# Fitting a helical minibinder to YcnE

The putative monooxygenase YcnE, from Alphaproteobacteria, poses a problem of mixed chemistry. Its site combines hydrophobic side chains with acidic groups and exposed backbone, so a binder must cover greasy surface without stranding polar atoms away from water.

Target sequence: MIGICAQFTIQDGKAAEFEAMLTEFVTTVKAKEPGATVYQLCKNAKAENEYFMLELYADQAALDAHGKTDHMAALVAKIGQFLAGPPKLVQGPALF

Starting binder, 69 residues: SRQEALQKKMMKLWKKAKPEAKAEMREKMAENGFDITEENDEEQLQEALRNATGYTLAFFYLALKALNL

This is the structural model for those sequences.
Amino acid sequence: MIGICAQFTIQDGKAAEFEAMLTEFVTTVKAKEPGATVYQLCKNAKAENEYFMLELYADQAALDAHGKTDHMAALVAKIGQFLAGPPKLVQGPALF
Amino acid sequence: SRQEALQKKMMKLWKKAKPEAKAEMREKMAENGFDITEENDEEQLQEALRNATGYTLAFFYLALKALNL
Repeated sequence: MIGICAQFTIQDGKAAEFEAMLTEFVTTVKAKEPGATVYQLCKNAKAENEYFMLELYADQAALDAHGKTDHMAALVAKIGQFLAGPPKLVQGPALF
Repeated sequence: SRQEALQKKMMKLWKKAKPEAKAEMREKMAENGFDITEENDEEQLQEALRNATGYTLAFFYLALKALNL
């Protein structure tokens, strides 16, 4: 399994729209990608406008498939206008 | 393909990016196993983007877009 934490900082005043967009996206991932066994958007409790996505993929093939989906392409086309800075990414193999 | 379209967008952003954005992007790419030097950087970038997975390509694109603007 492969674990990923993707962190996003969102422009002031855009958090509600970002959350709505990502809620629809996460719903799509859960419906269409059984290989994304964990996919959860979280809000940073200590920093306004900061979010992170907790992700777990069954294997590398599941992660590669996620990156090639139509809904991922659509998100990439839209999400940039919401970002206040570059996203941060930490990923690695699951140990257990 | 959508991957090729994203690669082309990335190349356009790179060509207009400030030196500081390029330097920070090189560091991010190096952390992901892609070493881009200042010499011949466009050719090296194009090859790196061709070899990146779809997830990594999306991450690089979003990072550069945020840094250059």

Every structure and binding outcome here is a computed prediction, not a measurement. Each trial changes the incumbent, meaning the best binder so far.

## Trial 1: Tyr55Glu + Phe60Tyr

On binder helix 4, Tyr55 sits against target Ile4, Leu63, His66, Met72 and Leu89 and hydrogen-bonds to target Glu55, while Phe60 makes no consistent contact. The predicted outcome for this pair of changes is a loss against the incumbent.

The variant has no reliable placement, so its contacts cannot be read. An acid facing another acid is a plausible problem, but the changes are not separated here.

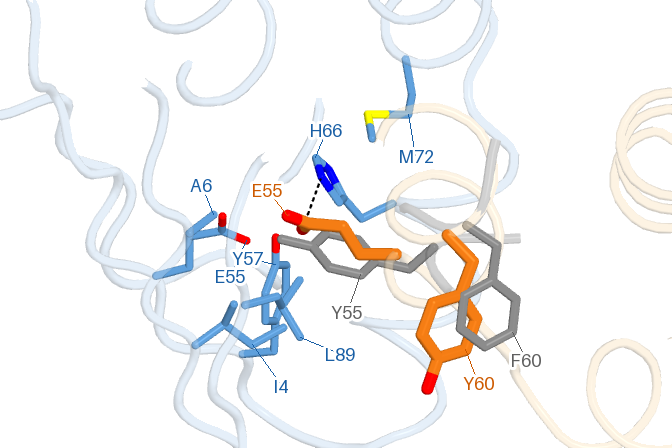
Tyr55Glu + Phe60Tyr near target Ile4, Glu55, His66 and Leu89, with old side chains gray, new ones orange and target residues blue. Only one of the repeated predictions is pictured each time, with dashes for its possible hydrogen bonds; the discussion ignores those that don't recur across predictions.

## Trial 2: Leu6Ala + Ala66Leu

These changes shrink Leu6, which touches target Val76 from helix 1, and enlarge Ala66, which meets target Gly85 and Pro86 from helix 4. Predicted binding declines.

The binder's position is again uncertain. Lost hydrophobic cover or crowding against the target loop could be responsible.

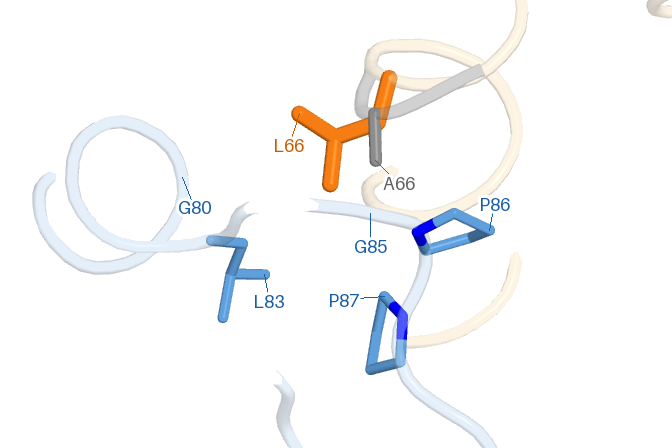
Ala66Leu beside target Leu83, Gly85, Pro86 and Pro87.

## Trial 3: Leu69Gln

Leu69, the binder's last residue, has no stable partner on the target. The Leu69Gln variant is a keeper, predicted to bind better, and becomes the incumbent.

Gln69 only grazes target Gln11, Gly80 and Leu83. An amide probably suits this edge because it can hydrogen-bond with either water or nearby polar groups.

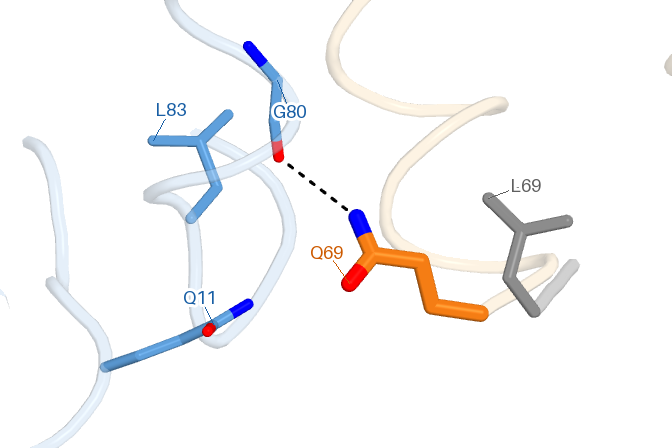
Leu69Gln with target Gln11, Gly80 and Leu83.

## Trial 4: Gly54Pro

Gly54 begins helix 4 and just brushes target Gly67. With Gly54Pro applied, modelled binding is enhanced, and the change is carried forward.

Pro54 rests against target Asp64, Gly67 and Lys68. Proline is well tolerated at the start of a helix, and its ring likely adds contact surface while stiffening the backbone.

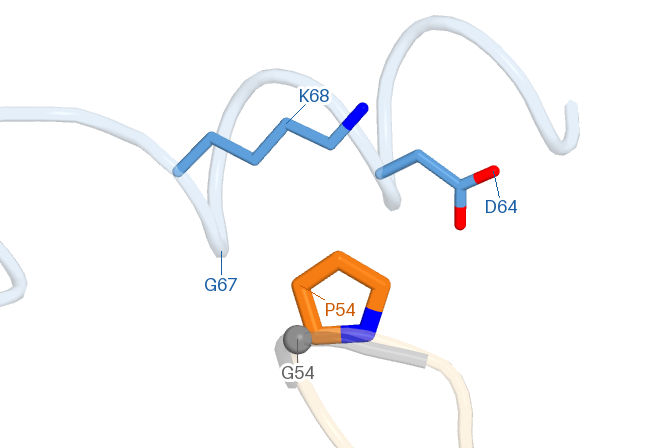
Gly54Pro with target Asp64, Gly67 and Lys68.

## Trial 5: Leu62Phe

Leu62, on helix 4, lies among target Val76, Ile79 and Pro87. Leu62Phe is expected to come out far behind the incumbent.

Phe62 keeps those partners, and binder Ala66 even gains target Leu83, so the contacts do not explain the drop. A rigid, flat ring may fit poorly where branched leucine sits comfortably.

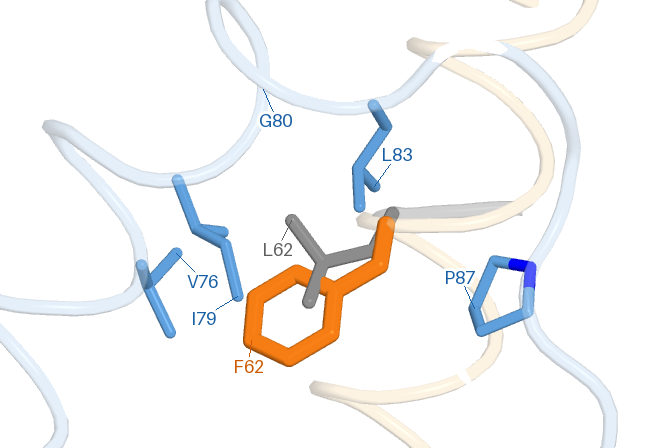
Leu62Phe among target Val76, Ile79 and Pro87.

## Trial 6: Phe59Leu

Phe59, also on helix 4, covers target Pro87, Lys88 and Leu89. Relative to the incumbent, the computed result for Phe59Leu is a loss.

Leu59 retains Pro87 and Leu89 but misses Lys88. The smaller side chain presumably covers too little of this stretch.

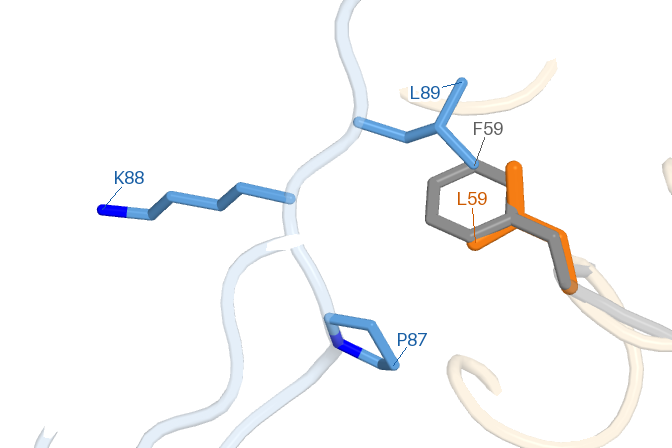
Phe59Leu beside target Pro87, Lys88 and Leu89.

## Trial 7: Phe59Met

The same ring, spanning target Pro87 to Leu89, is changed to methionine. The modelled outcome is a decline.

Met59 touches only Leu89. Taken with the leucine result, this suggests that the position needs aromatic breadth as well as hydrophobicity.

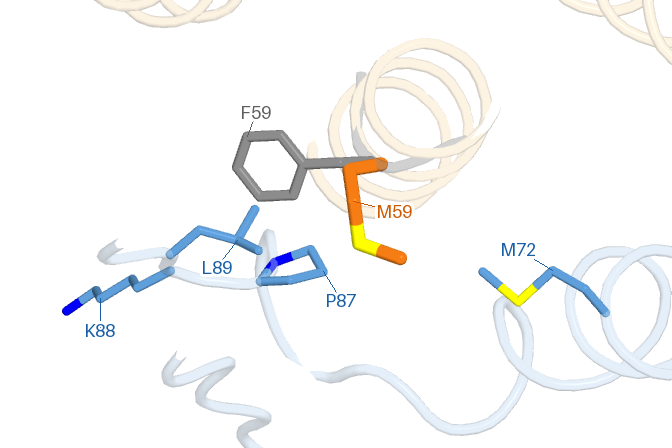
Phe59Met with target Met72, Pro87, Lys88 and Leu89.

## Trial 8: Thr53Ile

Thr53, in the loop before helix 4, makes glancing contact with target Gln60 and Asp64. Thr53Ile brings no predicted gain or loss, so threonine stays.

Ile53 leans on target Leu63. That contact may be too peripheral to matter, or may merely offset losing the hydroxyl.

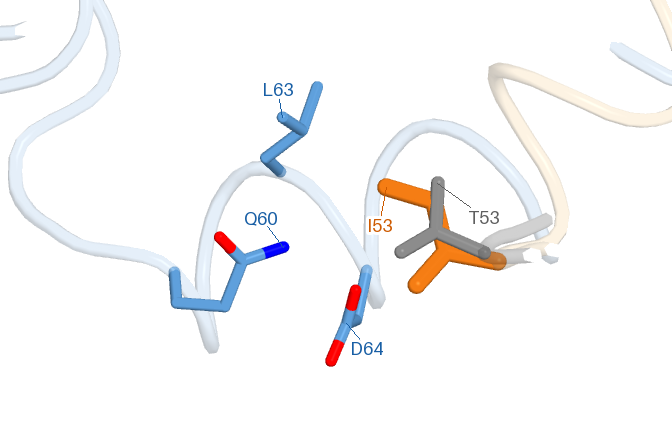
Thr53Ile near target Gln60, Leu63 and Asp64.

## Trial 9: Tyr61Gln

Tyr61, on helix 4, lies against target Val76. With glutamine in its place, predicted binding is sharply reduced.

Gln61 still reaches Val76, so the contacts leave the size of the loss unexplained. The ring may shield the valine better or support the binder's own fold.

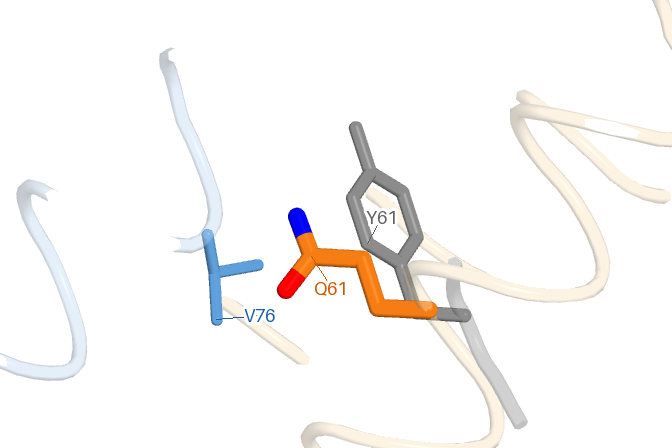
Tyr61Gln beside target Val76.

## Trial 10: Tyr55Glu

Binder Tyr55 is now changed alone, in the pocket formed by target Ile4, Glu55, Leu63, His66, Met72 and Leu89. The variant is expected to trail the incumbent.

The new glutamate packs only against Leu63 and sits near the target's Glu55. Binder Thr56 gains a hydrogen bond to target Gln91, while binder Gln69 loses one to the backbone of target Gly80. Lost packing and charge repulsion probably both contribute.

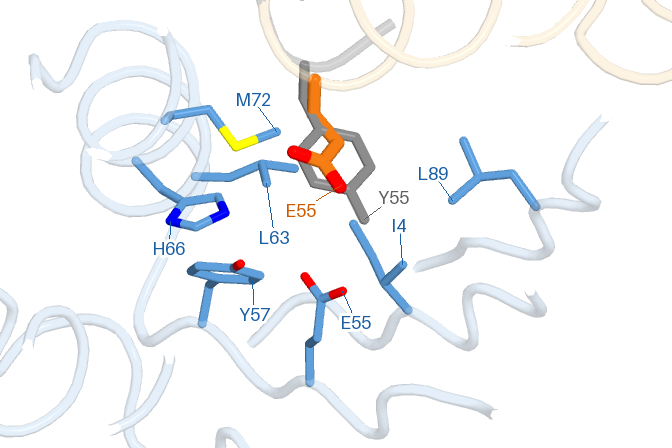
Tyr55Glu among target Ile4, Glu55, Leu63 and His66.

## Trial 11: Tyr55Thr

Small, neutral threonine replaces the tyrosine that fills this pocket and bonds to target Glu55. Compared with the incumbent, the prediction is a loss.

Thr55 touches target Leu63 and hydrogen-bonds to its backbone, and binder Thr56 again bonds to target Gln91. The other pocket contacts disappear, suggesting that removing the ring is costly even without repulsion.

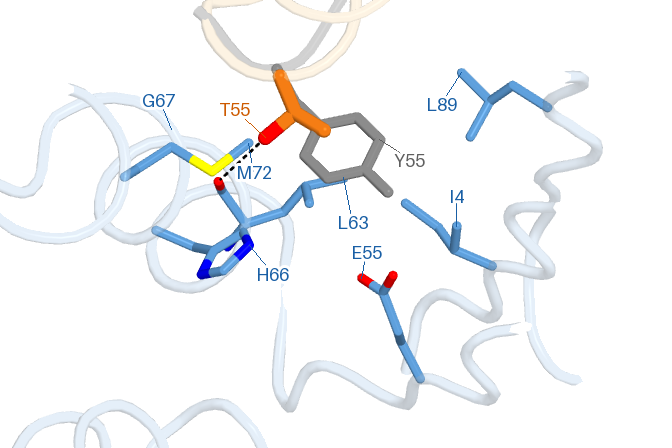
Tyr55Thr with target Glu55, Leu63, His66 and Gly67.

## Trial 12: Arg2Gln + Lys28Tyr

On helix 1, Arg2 forms a salt bridge with target Asp70, touches Ala73 and bonds to the Lys68 backbone. On helix 2, Lys28 touches target Pro86. Changing both improves predicted binding, and the pair joins the incumbent.

Gln2 hydrogen-bonds to Asp70, while Tyr28 covers target Pro86 and Pro87 and bonds to the Pro87 backbone. Binder Phe59 trades target Lys88 for Ala6 and Phe8, binder Ala63 gains Pro86, and binder Tyr55 loses target Met72. Aromatic rings pack well against prolines, which may explain the gain, though neither change is tested alone.

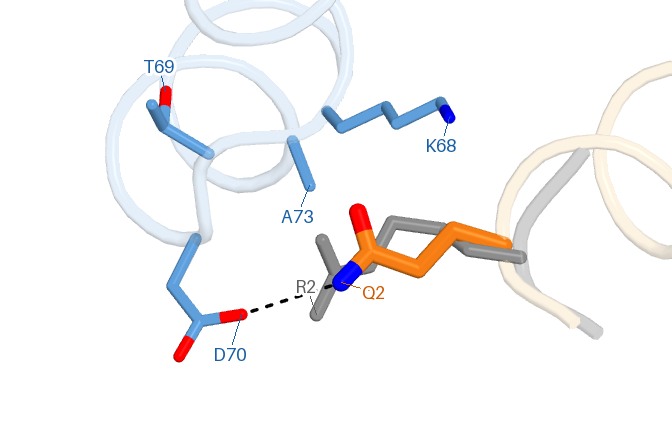
Arg2Gln near target Lys68, Asp70 and Ala73.

## Trial 13: Gln2Met + Tyr55Glu

Binder Gln2 hydrogen-bonds to target Asp70, and binder Tyr55 to target Glu55 within the pocket. The variant replacing both is dropped, with weaker predicted binding.

Met2 exchanges its hydrogen bond for contact with target Met72 and Ala73, and the glutamate again faces a like charge. Tyr55Glu was unfavorable alone, so the methionine's effect remains unclear.

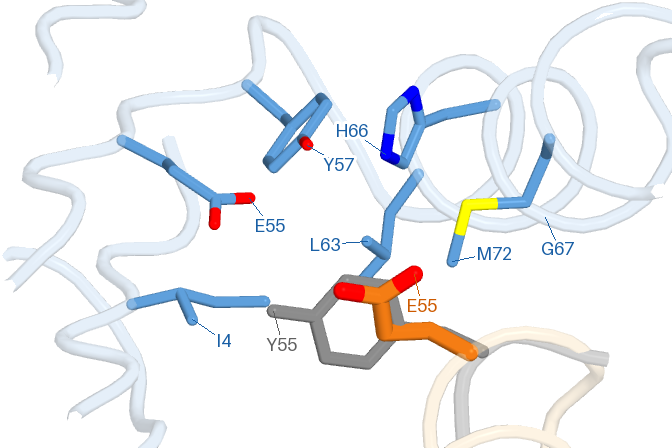
Tyr55Glu near target Glu55, Leu63, His66 and Met72.

## Trial 14: Pro54Thr + Tyr55Trp

Pro54 rests on target Gly67 and Lys68, next to the pocket holding binder Tyr55. With both changes applied, computed binding is reduced.

Thr54 keeps the same partners. Trp55 retains target Ile4, Leu63 and Leu89 and adds Gly67 and Gln91, but loses His66 and the bond to Glu55. The larger ring probably cannot reproduce tyrosine's fit, although losing proline's rigidity may also count.

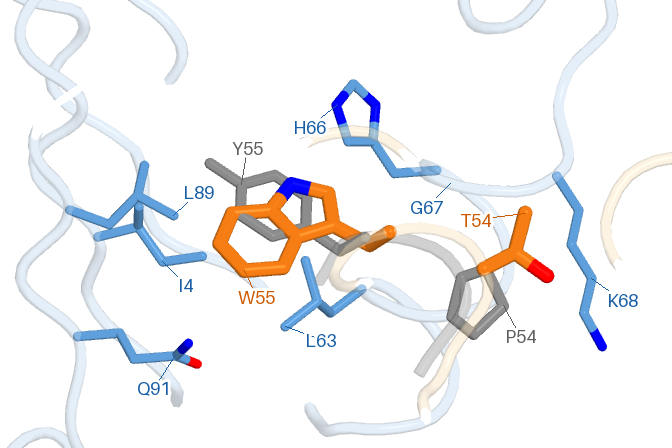
Pro54Thr + Tyr55Trp with target Leu63, Gly67, Lys68 and Gln91.

## Trial 15: Tyr28Trp

Binder Tyr28 spans target Pro86 and Pro87. Tyr28Trp is predicted to finish behind the incumbent.

Trp28 still touches Pro86 and bonds to the Pro87 backbone, but no longer packs against Pro87, and binder Ala63 loses Pro86. The bulkier indole likely sits less snugly along this loop.

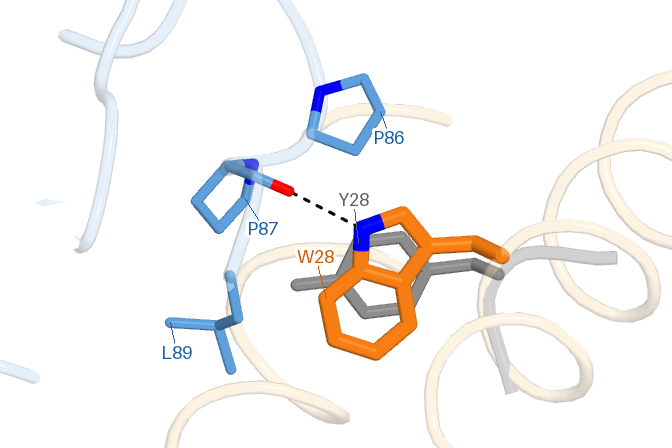
Tyr28Trp beside target Pro86, Pro87 and Leu89.

## Trial 16: Pro54Ser + Phe59Val

Pro54 contacts target Gly67 and Lys68, while Phe59 reaches target Ala6, Phe8, Pro87 and Leu89. Against the incumbent, this pair is a modelled loss.

Ser54 keeps only Gly67, and Val59 only Leu89. Both cover less surface, so either could be responsible, though the result agrees with the earlier Phe59 replacements.

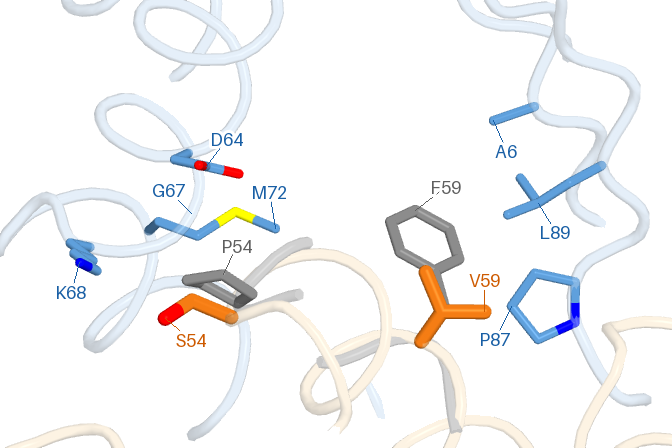
Pro54Ser + Phe59Val with target Ala6, Gly67, Lys68 and Leu89.

## Trial 17: Thr53Gln + Leu62Tyr

Thr53 skims target Gln60 and Asp64, and Leu62 nestles among target Val76, Ile79 and Pro87. Changing both produces a steep decline in predicted binding.

Gln53 hydrogen-bonds to Gln60, and Tyr62 adds target Phe8 and Leu83, so the contacts alone do not account for it. The resemblance to Leu62Phe points toward a poorly fitting ring, without ruling out the glutamine.

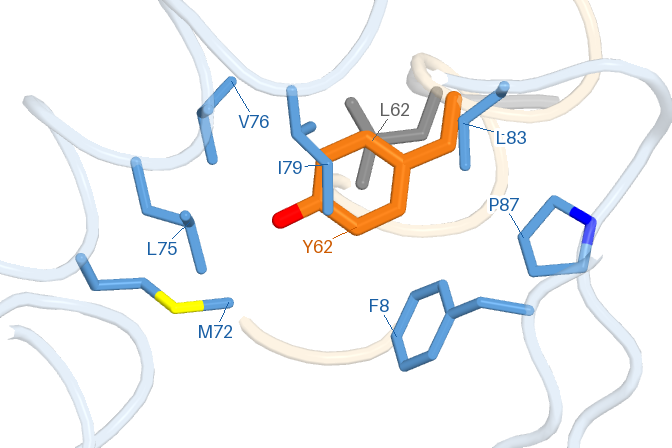
Leu62Tyr among target Phe8, Val76, Ile79, Leu83 and Pro87.

## The design with Arg2Gln + Lys28Tyr + Gly54Pro + Leu69Gln

The best design overall comes from trial 12. It is predicted to bind far better than the start, and its interface is modelled with confidence.

Final sequence: SQQEALQKKMMKLWKKAKPEAKAEMREYMAENGFDITEENDEEQLQEALRNATPYTLAFFYLALKALNQ

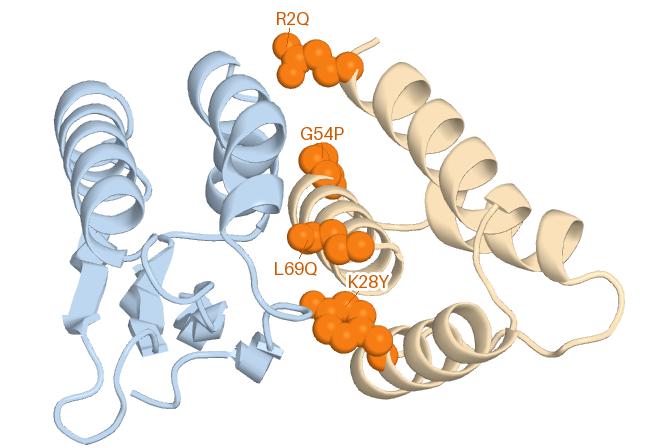
The whole final complex, with the target pale blue, the binder pale orange and side chains that differ from the start as orange spheres.

## What YcnE wants from a binder

The predictions favor an interface carried by binder helix 4. Position 55 prefers tyrosine, whose ring fills the pocket while its hydroxyl meets target Glu55. Position 59 prefers phenylalanine against the target's strands, position 61 tyrosine over target Val76, and position 62 leucine beside target Ile79. Proline suits the helix start at 54, while binder Ala63, Ala66 and Leu67 cover target Pro86.

Around this core, the predictions favor Gln69, which in the final model hydrogen-bonds to target Gln11 and the backbone of Gly80 and Leu83. They also favor, as a pair, binder Tyr28 on the target's prolines and Gln2 at target Asp70.

The changes to avoid are an acid or small residue at binder position 55, ring removal at 59 or 61, an aromatic at 62, and tryptophan at 28 and possibly 55. In these models, side-chain shape appears to matter more than simply touching more of the target.